A nanobody against the quinol monooxygenase YgiN

The surface we are looking at belongs to YgiN, a quinol monooxygenase from Hyphomicrobiales. The nanobody covers a helical stretch with exposed hydrophobic side chains and reaches the edge of a neighbouring strand. All the structures and binding outcomes here are computed, and none is measured.

Here is the target: MSYIVVARWVAKKEHQGDIERILQEFVPQCLTEPGCRSFVAHQSVERPQEFLLYEHYGEEKDFTDHQATSHFKELVLQRAVPLLESRERVPYRILA

And here is the starting nanobody: EVQLVESGGGLVQAGGSLRLSCVASGIISDDDLLAWYRQPPGNERDWVATIYEDKISYADSVKGRFTVSRDNAKNTLYLQMNSLEPEDTATYYCWDGERMIWGQGTLVTVSS

Predicted structure:
């Protein structure tokens, strides 16, 4: 069953450019994961500190595997998290 | 809401050891992405170690010296720090990645 994750990241004001660059590096690496079917990062036009990540995995285990990758450790845990004001993620199912 | 409280920090001489504890007010489980971060004086918060299910990862700077563990029955995350060096001086924070919650921190000072 497809597993959708919608994440919202809010960068610290002085770090929105850093988060933009991190996501530009992160997305291509996520797409190399066997279980990641789609991963699209968006920046809010009106609130450029805010980013929306639309992530599509083949199943829930593929999201678990995603969090164990070296690129998640290096780009999310090491680089992004200290520069974020907040981070949320919510799973969804595909309806249509 | 879940809160995280770190303890065990203090002053220690180089080469020494400390064990930090992070007690959660709510239930933690293997499904929770839990981590230690540290913030050296005047610097940004640095990732130290992560535990998620049976997977544990360490920053290169602490690998072989620090050990993270979890006791789910006590809702507690631990960081055993051995062979401490002055550059390990920092405030250490517990982080719950599931809820994006930080503890208030415990100060570790390593003197030469």
């Amino acid at each position: 069953m497809s597993y959708i994750v919608v994440a919202r990241w809010v960068a610290k004001k002085e770090h929105q450019g850093d988060i933009e660059r991190i996501l530009q590096e992160f997305v291509p690496q996520c797409l190399t994961e066997p279980g990641c079917r789609s991963f699209v990062a968006h920046q809010s036009v009106e609130r450029p500190q805010e980013f929306l990540l639309y992530e599509h995995y083949g199943e829930e285990k593929d999201f678990t595997d995603h969090q164990a990758t070296s690129h998640f450790k290096e780009l999310v845990l090491q680089r992004a998290v200290p520069l974020l004001e907040s981070r949320e993620r919510v799973p969804y199912r595909i309806l249509a | 809401e879940v809160q995280l409280v770190e303890s065990g920090g203090g002053l220690v001489q180089a080469g020494g050891s400390l064990r930090l504890s992070c007690v959660a007010s709510g239930i933690i489980s293997d499904d929770d992405l839990l981590a230690w971060y540290r913030q050296p004086p005047g610097n940004e918060r640095d990732w130290v170690a992560t535990i998620y299910e049976d997977k544990i990862s360490y920053a290169d700077s602490v690998k072989g010296r620090f050990t993270v563990s979890r006791d789910n029955a006590k809702n507690t995350l631990y960081l055993q720090m051995n062979s401490l060096e002055p550059e390990d001086t920092a405030t250490y924070y517990c982080w719950d990645g599931e809820r994006m919650i930080w503890g208030q921190g415990t100060l570790v000072t390593v003197s030469s």

Residues are numbered sequentially along each chain, without an antibody numbering scheme. At the outset, the nanobody's Tyr37, Trp47, Thr50, Trp95 and Trp102 gather around the target's Leu77 and Val81. CDR2 lies by the target's Thr64 and Ala68, and CDR3 meets its Arg87 and Arg89. Every swap is made in the nanobody and judged against the current lead, initially this starting design.

Introducing Tyr52 to Phe in CDR2 together with Gly97 to Arg in CDR3 is predicted to lower binding sharply. Before the swaps, Tyr52 rests on the target's Thr64, and the backbone of Gly97 hydrogen bonds to the target's Arg87. Afterwards, the nanobody has no reliable placement. An arginine beside the target's arginines could be repelled, but this pair alone cannot tell us which swap is responsible.

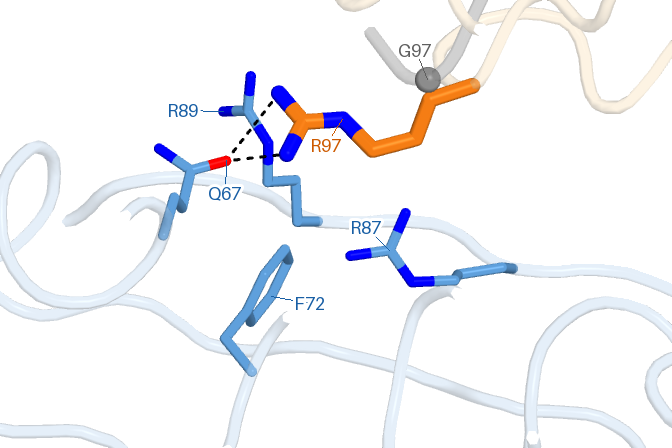
Gly97 to Arg, with the old residue in gray, the new side chain in orange and the target's Gln67, Phe72, Arg87 and Arg89 in blue. Here and below, any dashes link polar atoms that lie close in one sampled model; the description keeps to bonds found in a majority of the models.

Tyr52 to Phe, evaluated by itself, neither helps nor hurts predicted binding. The ring still touches the target's Thr64 and also reaches Gln67, so the hydroxyl seems dispensable here. That turns suspicion for the previous loss toward Arg97. We keep the starting design.

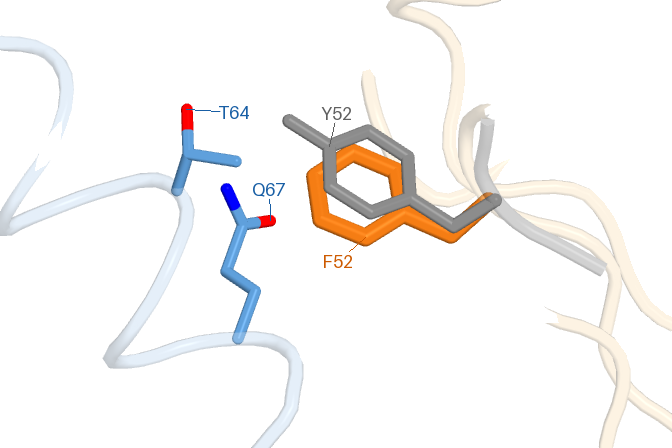
Tyr52 to Phe beside the target's Thr64 and Gln67.

Here's the takeaway for Gly97 to Trp: predicted binding holds steady. The backbone bond to the target's Arg87 survives, while the indole hydrogen bonds to Gln67 and lies against Phe72, Val76, Val81 and Arg87. The nanobody's Trp95 loses the target's Leu77, which may offset the additions. There is apparently room here, but filling it earns no new lead.

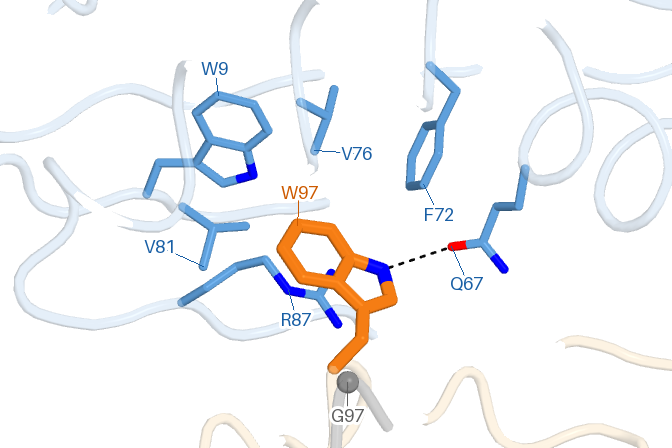
Gly97 to Trp among the target's Gln67, Phe72, Val76, Val81 and Arg87.

The variant with Lys55 to Tyr, in CDR2, is expected to lose much of its affinity. The lysine lies against the target's Ala68, and with tyrosine no dependable complex emerges. A rigid ring may fit poorly where a flexible chain sits, though that is a guess.

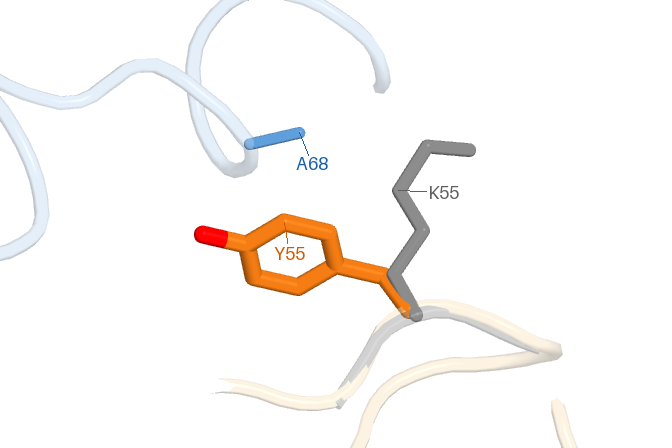
Lys55 to Tyr, overlaid on the earlier pose near the target's Ala68.

Introducing Glu53 to Asp and Ser57 to Lys, both in CDR2, lowers predicted binding steeply. The original residues only graze the target, at Thr64 and Lys73 respectively, and the variant finds no convincing position. Lys57 would put like charges together at the target's Lys73, but we cannot separate the two swaps.

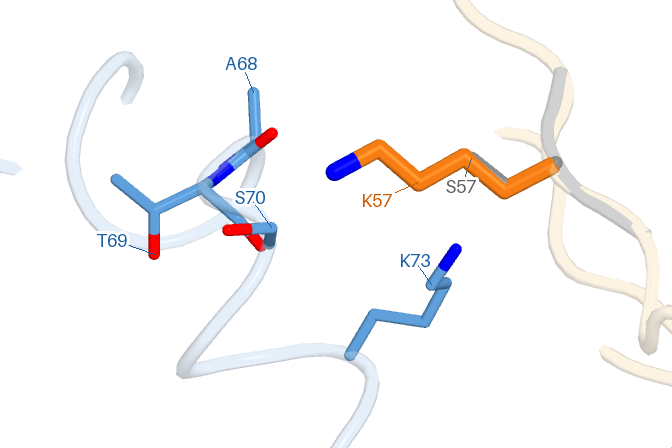
Ser57 to Lys, overlaid on the earlier pose near the target's Ala68, Thr69, Ser70 and Lys73.

When we evaluate Glu98 to Pro in CDR3, modelled binding suffers badly. The glutamate forms a salt bridge with the target's Arg89, and the proline variant cannot be placed with any certainty. Proline removes the charge and also constrains the backbone, so it may distort the loop that meets the target's strand.

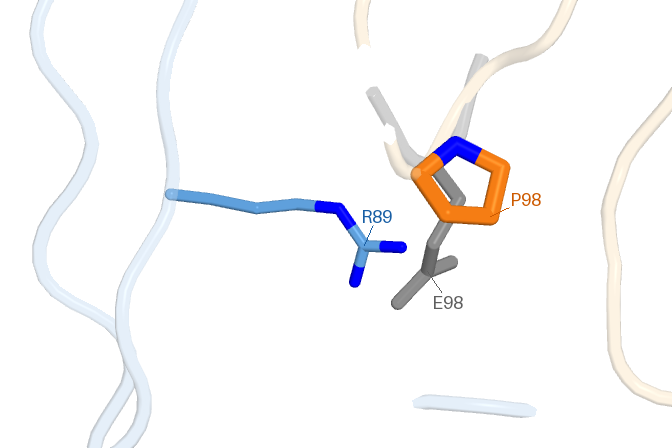
Glu98 to Pro, overlaid on the earlier pose beside the target's Arg89.

For Ser57 to Glu, the takeaway is that computed binding stays level. Where serine hardly reaches the target's Lys73, glutamate lies against it and forms a salt bridge. Pairing two long, flexible side chains may cost about as much as it returns. The starting design is still the current lead.

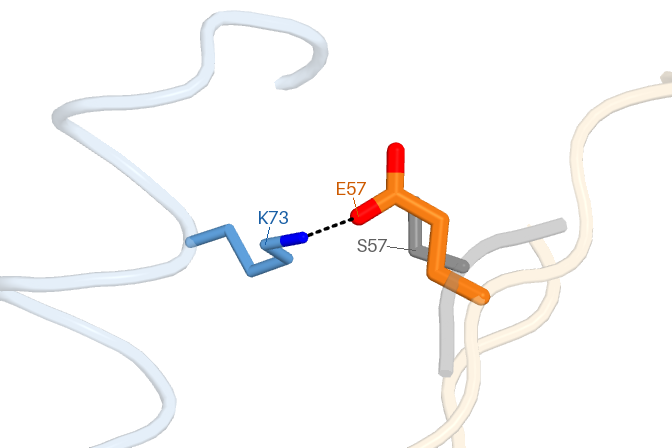
Ser57 to Glu next to the target's Lys73.

The variant with Glu53 to Phe in CDR2 and Met100 to Ser in CDR3 gains a great deal of predicted affinity. Phe53 settles onto the target's Thr64, which glutamate only brushes. Met100 leans on the target's Leu84 and Arg87, whereas serine gives up Leu84, stays against Arg87 and hydrogen bonds to its backbone. Either the ring's packing or the new bond could be helping. Both swaps go forward in the current lead.

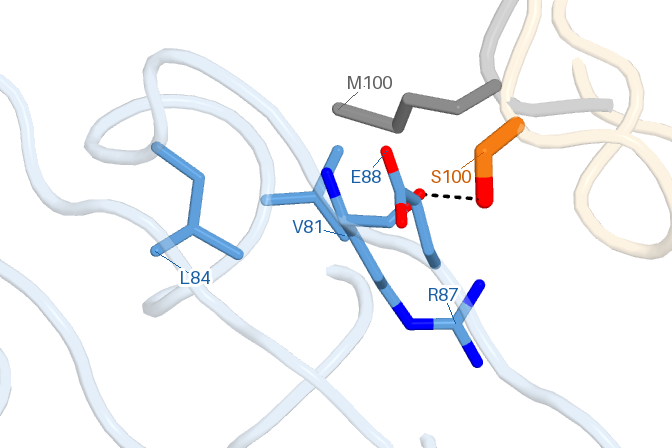
Met100 to Ser near the target's Val81, Leu84, Arg87 and Glu88.

Introducing Ser57 to Asp is predicted to raise binding. Aspartate turns a glancing contact with the target's Lys73 into packing and a salt bridge, and the nanobody's Tyr52 now touches the target's Ala68. The shorter acid may hold the lysine more economically than glutamate does, although the two are tested in different leads. We carry Asp57 forward.

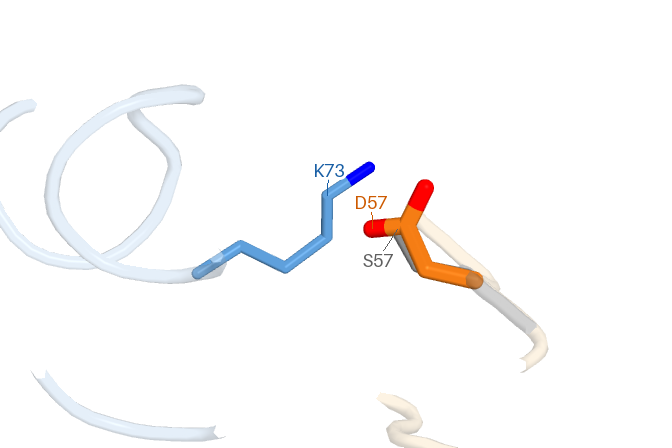
Ser57 to Asp next to the target's Lys73.

Evaluating Gly97 to Asp, we find that it helps predicted binding. The backbone, previously bonded to the target's Arg87, now hydrogen bonds to Arg89 as well, and the carboxylate forms salt bridges with both. Nearby, the nanobody's Leu33 and Tyr37 gain packing against the target's Leu77, while Trp47 and Trp95 lose it. Charge is a plausible explanation, since tryptophan here changes little and the design containing arginine fares badly. Asp97 joins the current lead.

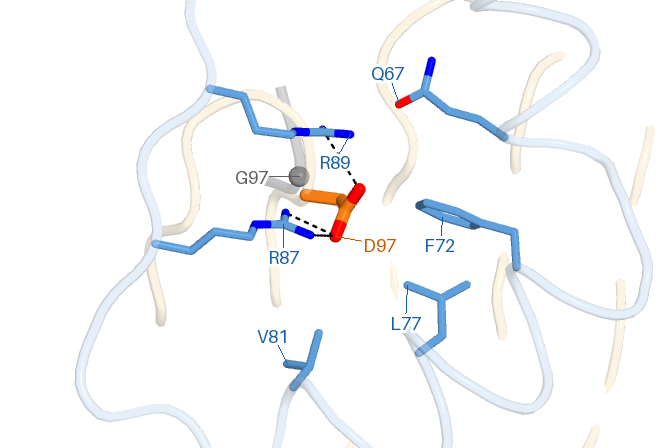
Gly97 to Asp with the target's Arg87 and Arg89, and nearby Gln67, Phe72, Leu77 and Val81.

The takeaway for Ile28 to Leu, in CDR1, is that predicted binding hardly moves. Neither side chain keeps any contact with the target, so this conservative swap has little to act on. The current lead stands.

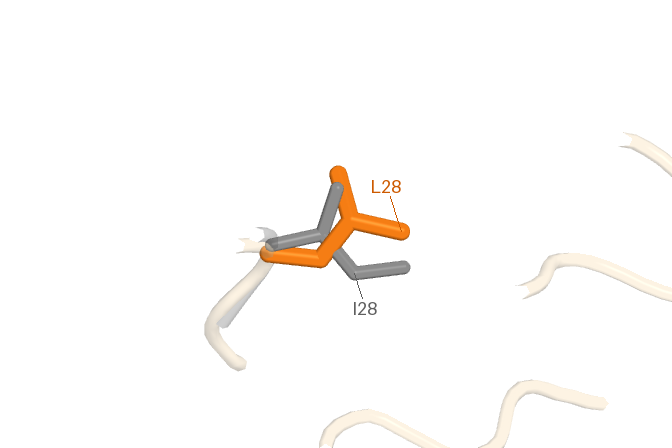
Ile28 to Leu, with no target residue near enough to show.

The variant with Leu33 to Phe, also in CDR1, is expected to lose affinity heavily. Leucine fits against the target's Phe72 and Leu77, and phenylalanine keeps both and adds Gln67. But the nanobody's Tyr52 loses Ala68 on the target, along with a hydrogen bond it has by now formed to the Thr64 backbone. The larger ring seems to crowd CDR2 out of position.

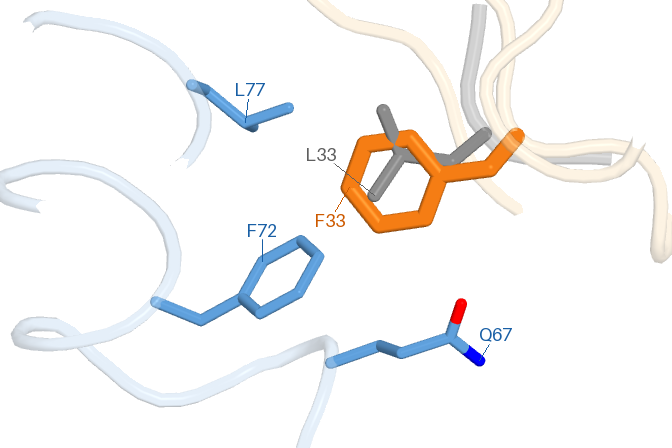
Leu33 to Phe against the target's Gln67, Phe72 and Leu77.

Introducing Tyr52 to Ser lowers predicted binding. In the current lead, tyrosine hydrogen bonds to the target's Thr64 backbone and Gln67, and lies against Gln67 and Ala68. Serine holds none of these, and the nanobody's Leu33, Trp47 and Phe53 each lose a contact too. Since phenylalanine is tolerated in the starting design, the ring probably matters more than the hydroxyl.

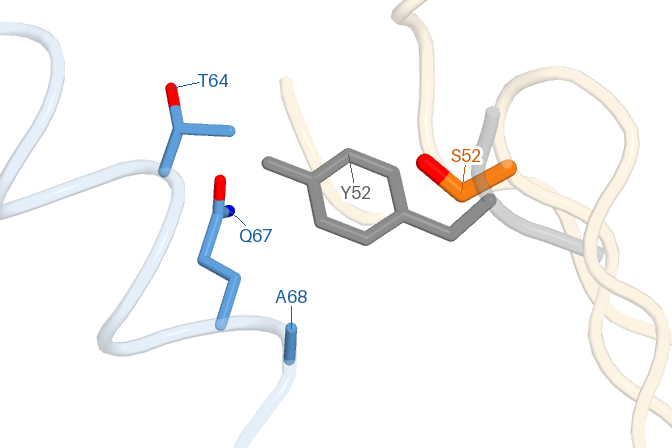
Tyr52 to Ser near the target's Thr64, Gln67 and Ala68.

Leu33 to Arg and Glu98 to Met, evaluated together, hurt modelled binding severely. Arg33 retains the target's Phe72 and Leu77 and reaches Gln67, bonding to its backbone. Met98 also touches Gln67, whereas Glu98 in this lead only skims the target's Arg89. Meanwhile the nanobody's Tyr52 loses its hydrogen bonds to Thr64 and Gln67. This looks like crowding again, though either swap could contribute.

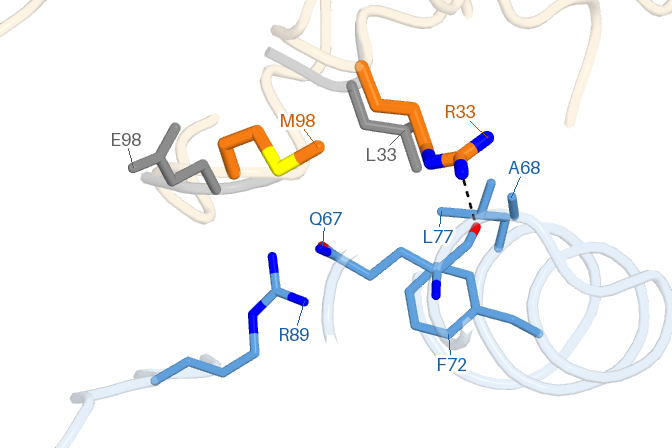
Leu33 to Arg and Glu98 to Met among the target's Gln67, Ala68, Phe72, Leu77 and Arg89.

With Asp57 to Trp, the takeaway is that predicted binding holds its ground. The salt bridge to the target's Lys73 disappears, but the indole spreads over Ala68, Thr69, Lys73 and Leu77, and the nanobody's Trp47 regains Leu77. Broad packing can apparently stand in for the charge pair. Asp57 stays in the current lead.

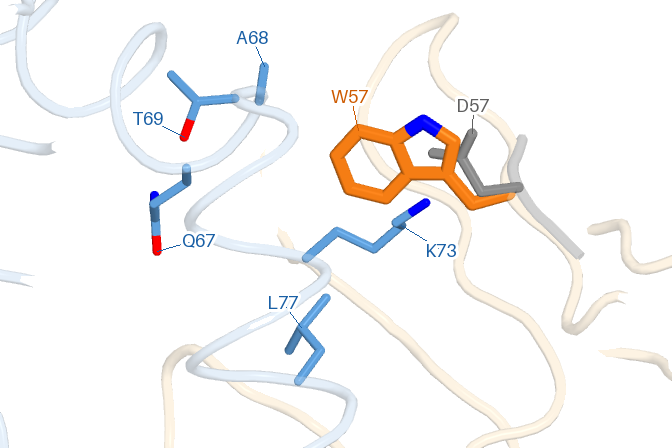
Asp57 to Trp beside the target's Ala68, Thr69, Lys73 and Leu77.

The Glu98 to Asp variant is expected to keep the affinity of the current lead. Aspartate forms a salt bridge with the target's Arg89, which glutamate now scarcely reaches. Perhaps that adds little because the nanobody's Asp97 already pairs with this arginine. We keep Glu98.

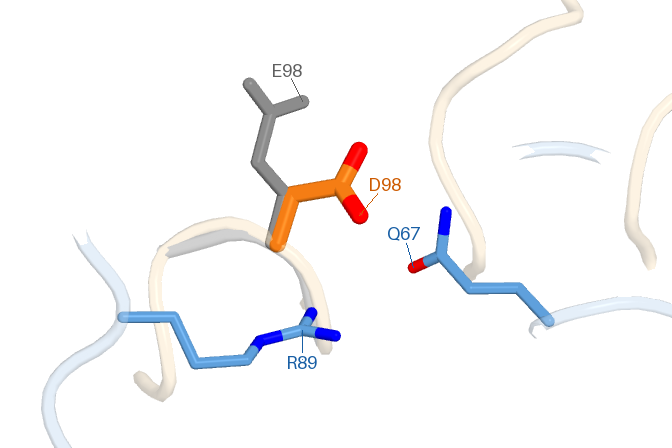
Glu98 to Asp near the target's Gln67 and Arg89.

Introducing Leu33 to Tyr is predicted to weaken binding. Like phenylalanine, it adds the target's Gln67 to Phe72 and Leu77, and again the nanobody's Tyr52 loses its bond to the Thr64 backbone. Trp47 and Phe53 also slip off their target partners, Lys73 and Thr64. Bulk is the likely trouble, although the contacts don't explain why tyrosine costs less than phenylalanine.

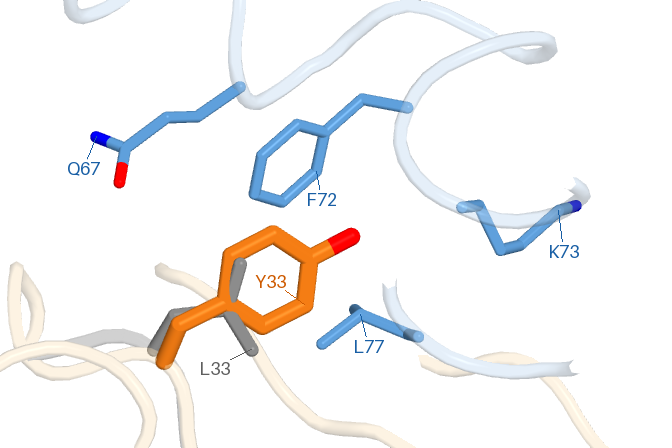
Leu33 to Tyr among the target's Gln67, Phe72, Lys73 and Leu77.

The best design overall therefore carries Glu53 to Phe, Ser57 to Asp, Gly97 to Asp and Met100 to Ser. It is predicted to bind far better than the start, with a confidently modelled interface.

Here is its sequence: EVQLVESGGGLVQAGGSLRLSCVASGIISDDDLLAWYRQPPGNERDWVATIYFDKIDYADSVKGRFTVSRDNAKNTLYLQMNSLEPEDTATYYCWDDERSIWGQGTLVTVSS

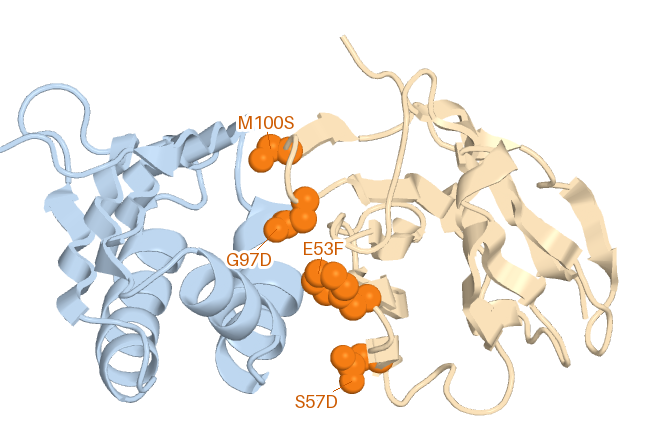
The final complex, with the target in pale blue, the nanobody in pale orange and the side chains that differ from the start as orange spheres.

So what does this target want? The predictions favor a hydrophobic centre, with the nanobody's Leu33 against the target's Phe72 and Leu77, and Tyr37, Thr50, Trp95 and Trp102 covering Leu77 and Val81. Of those positions, only 33 is varied here. They also favor an aromatic ring at binder position 52, by the target's Thr64, Gln67 and Ala68. At the basic sites, they favor aspartate at 97, between the target's Arg87 and Arg89, and aspartate or tryptophan at 57, against its Lys73. Phe53 on the target's Thr64 and Ser100 at its Arg87 are supported as a pair.

The predictions argue against anything bulkier than leucine at binder position 33, serine at 52, tyrosine at 55 and proline at 98. Less certainly, they argue against positive charges at 57 and 97, which appear only in paired swaps. And an added contact looks worthwhile only when the rest of the interface pays little for it.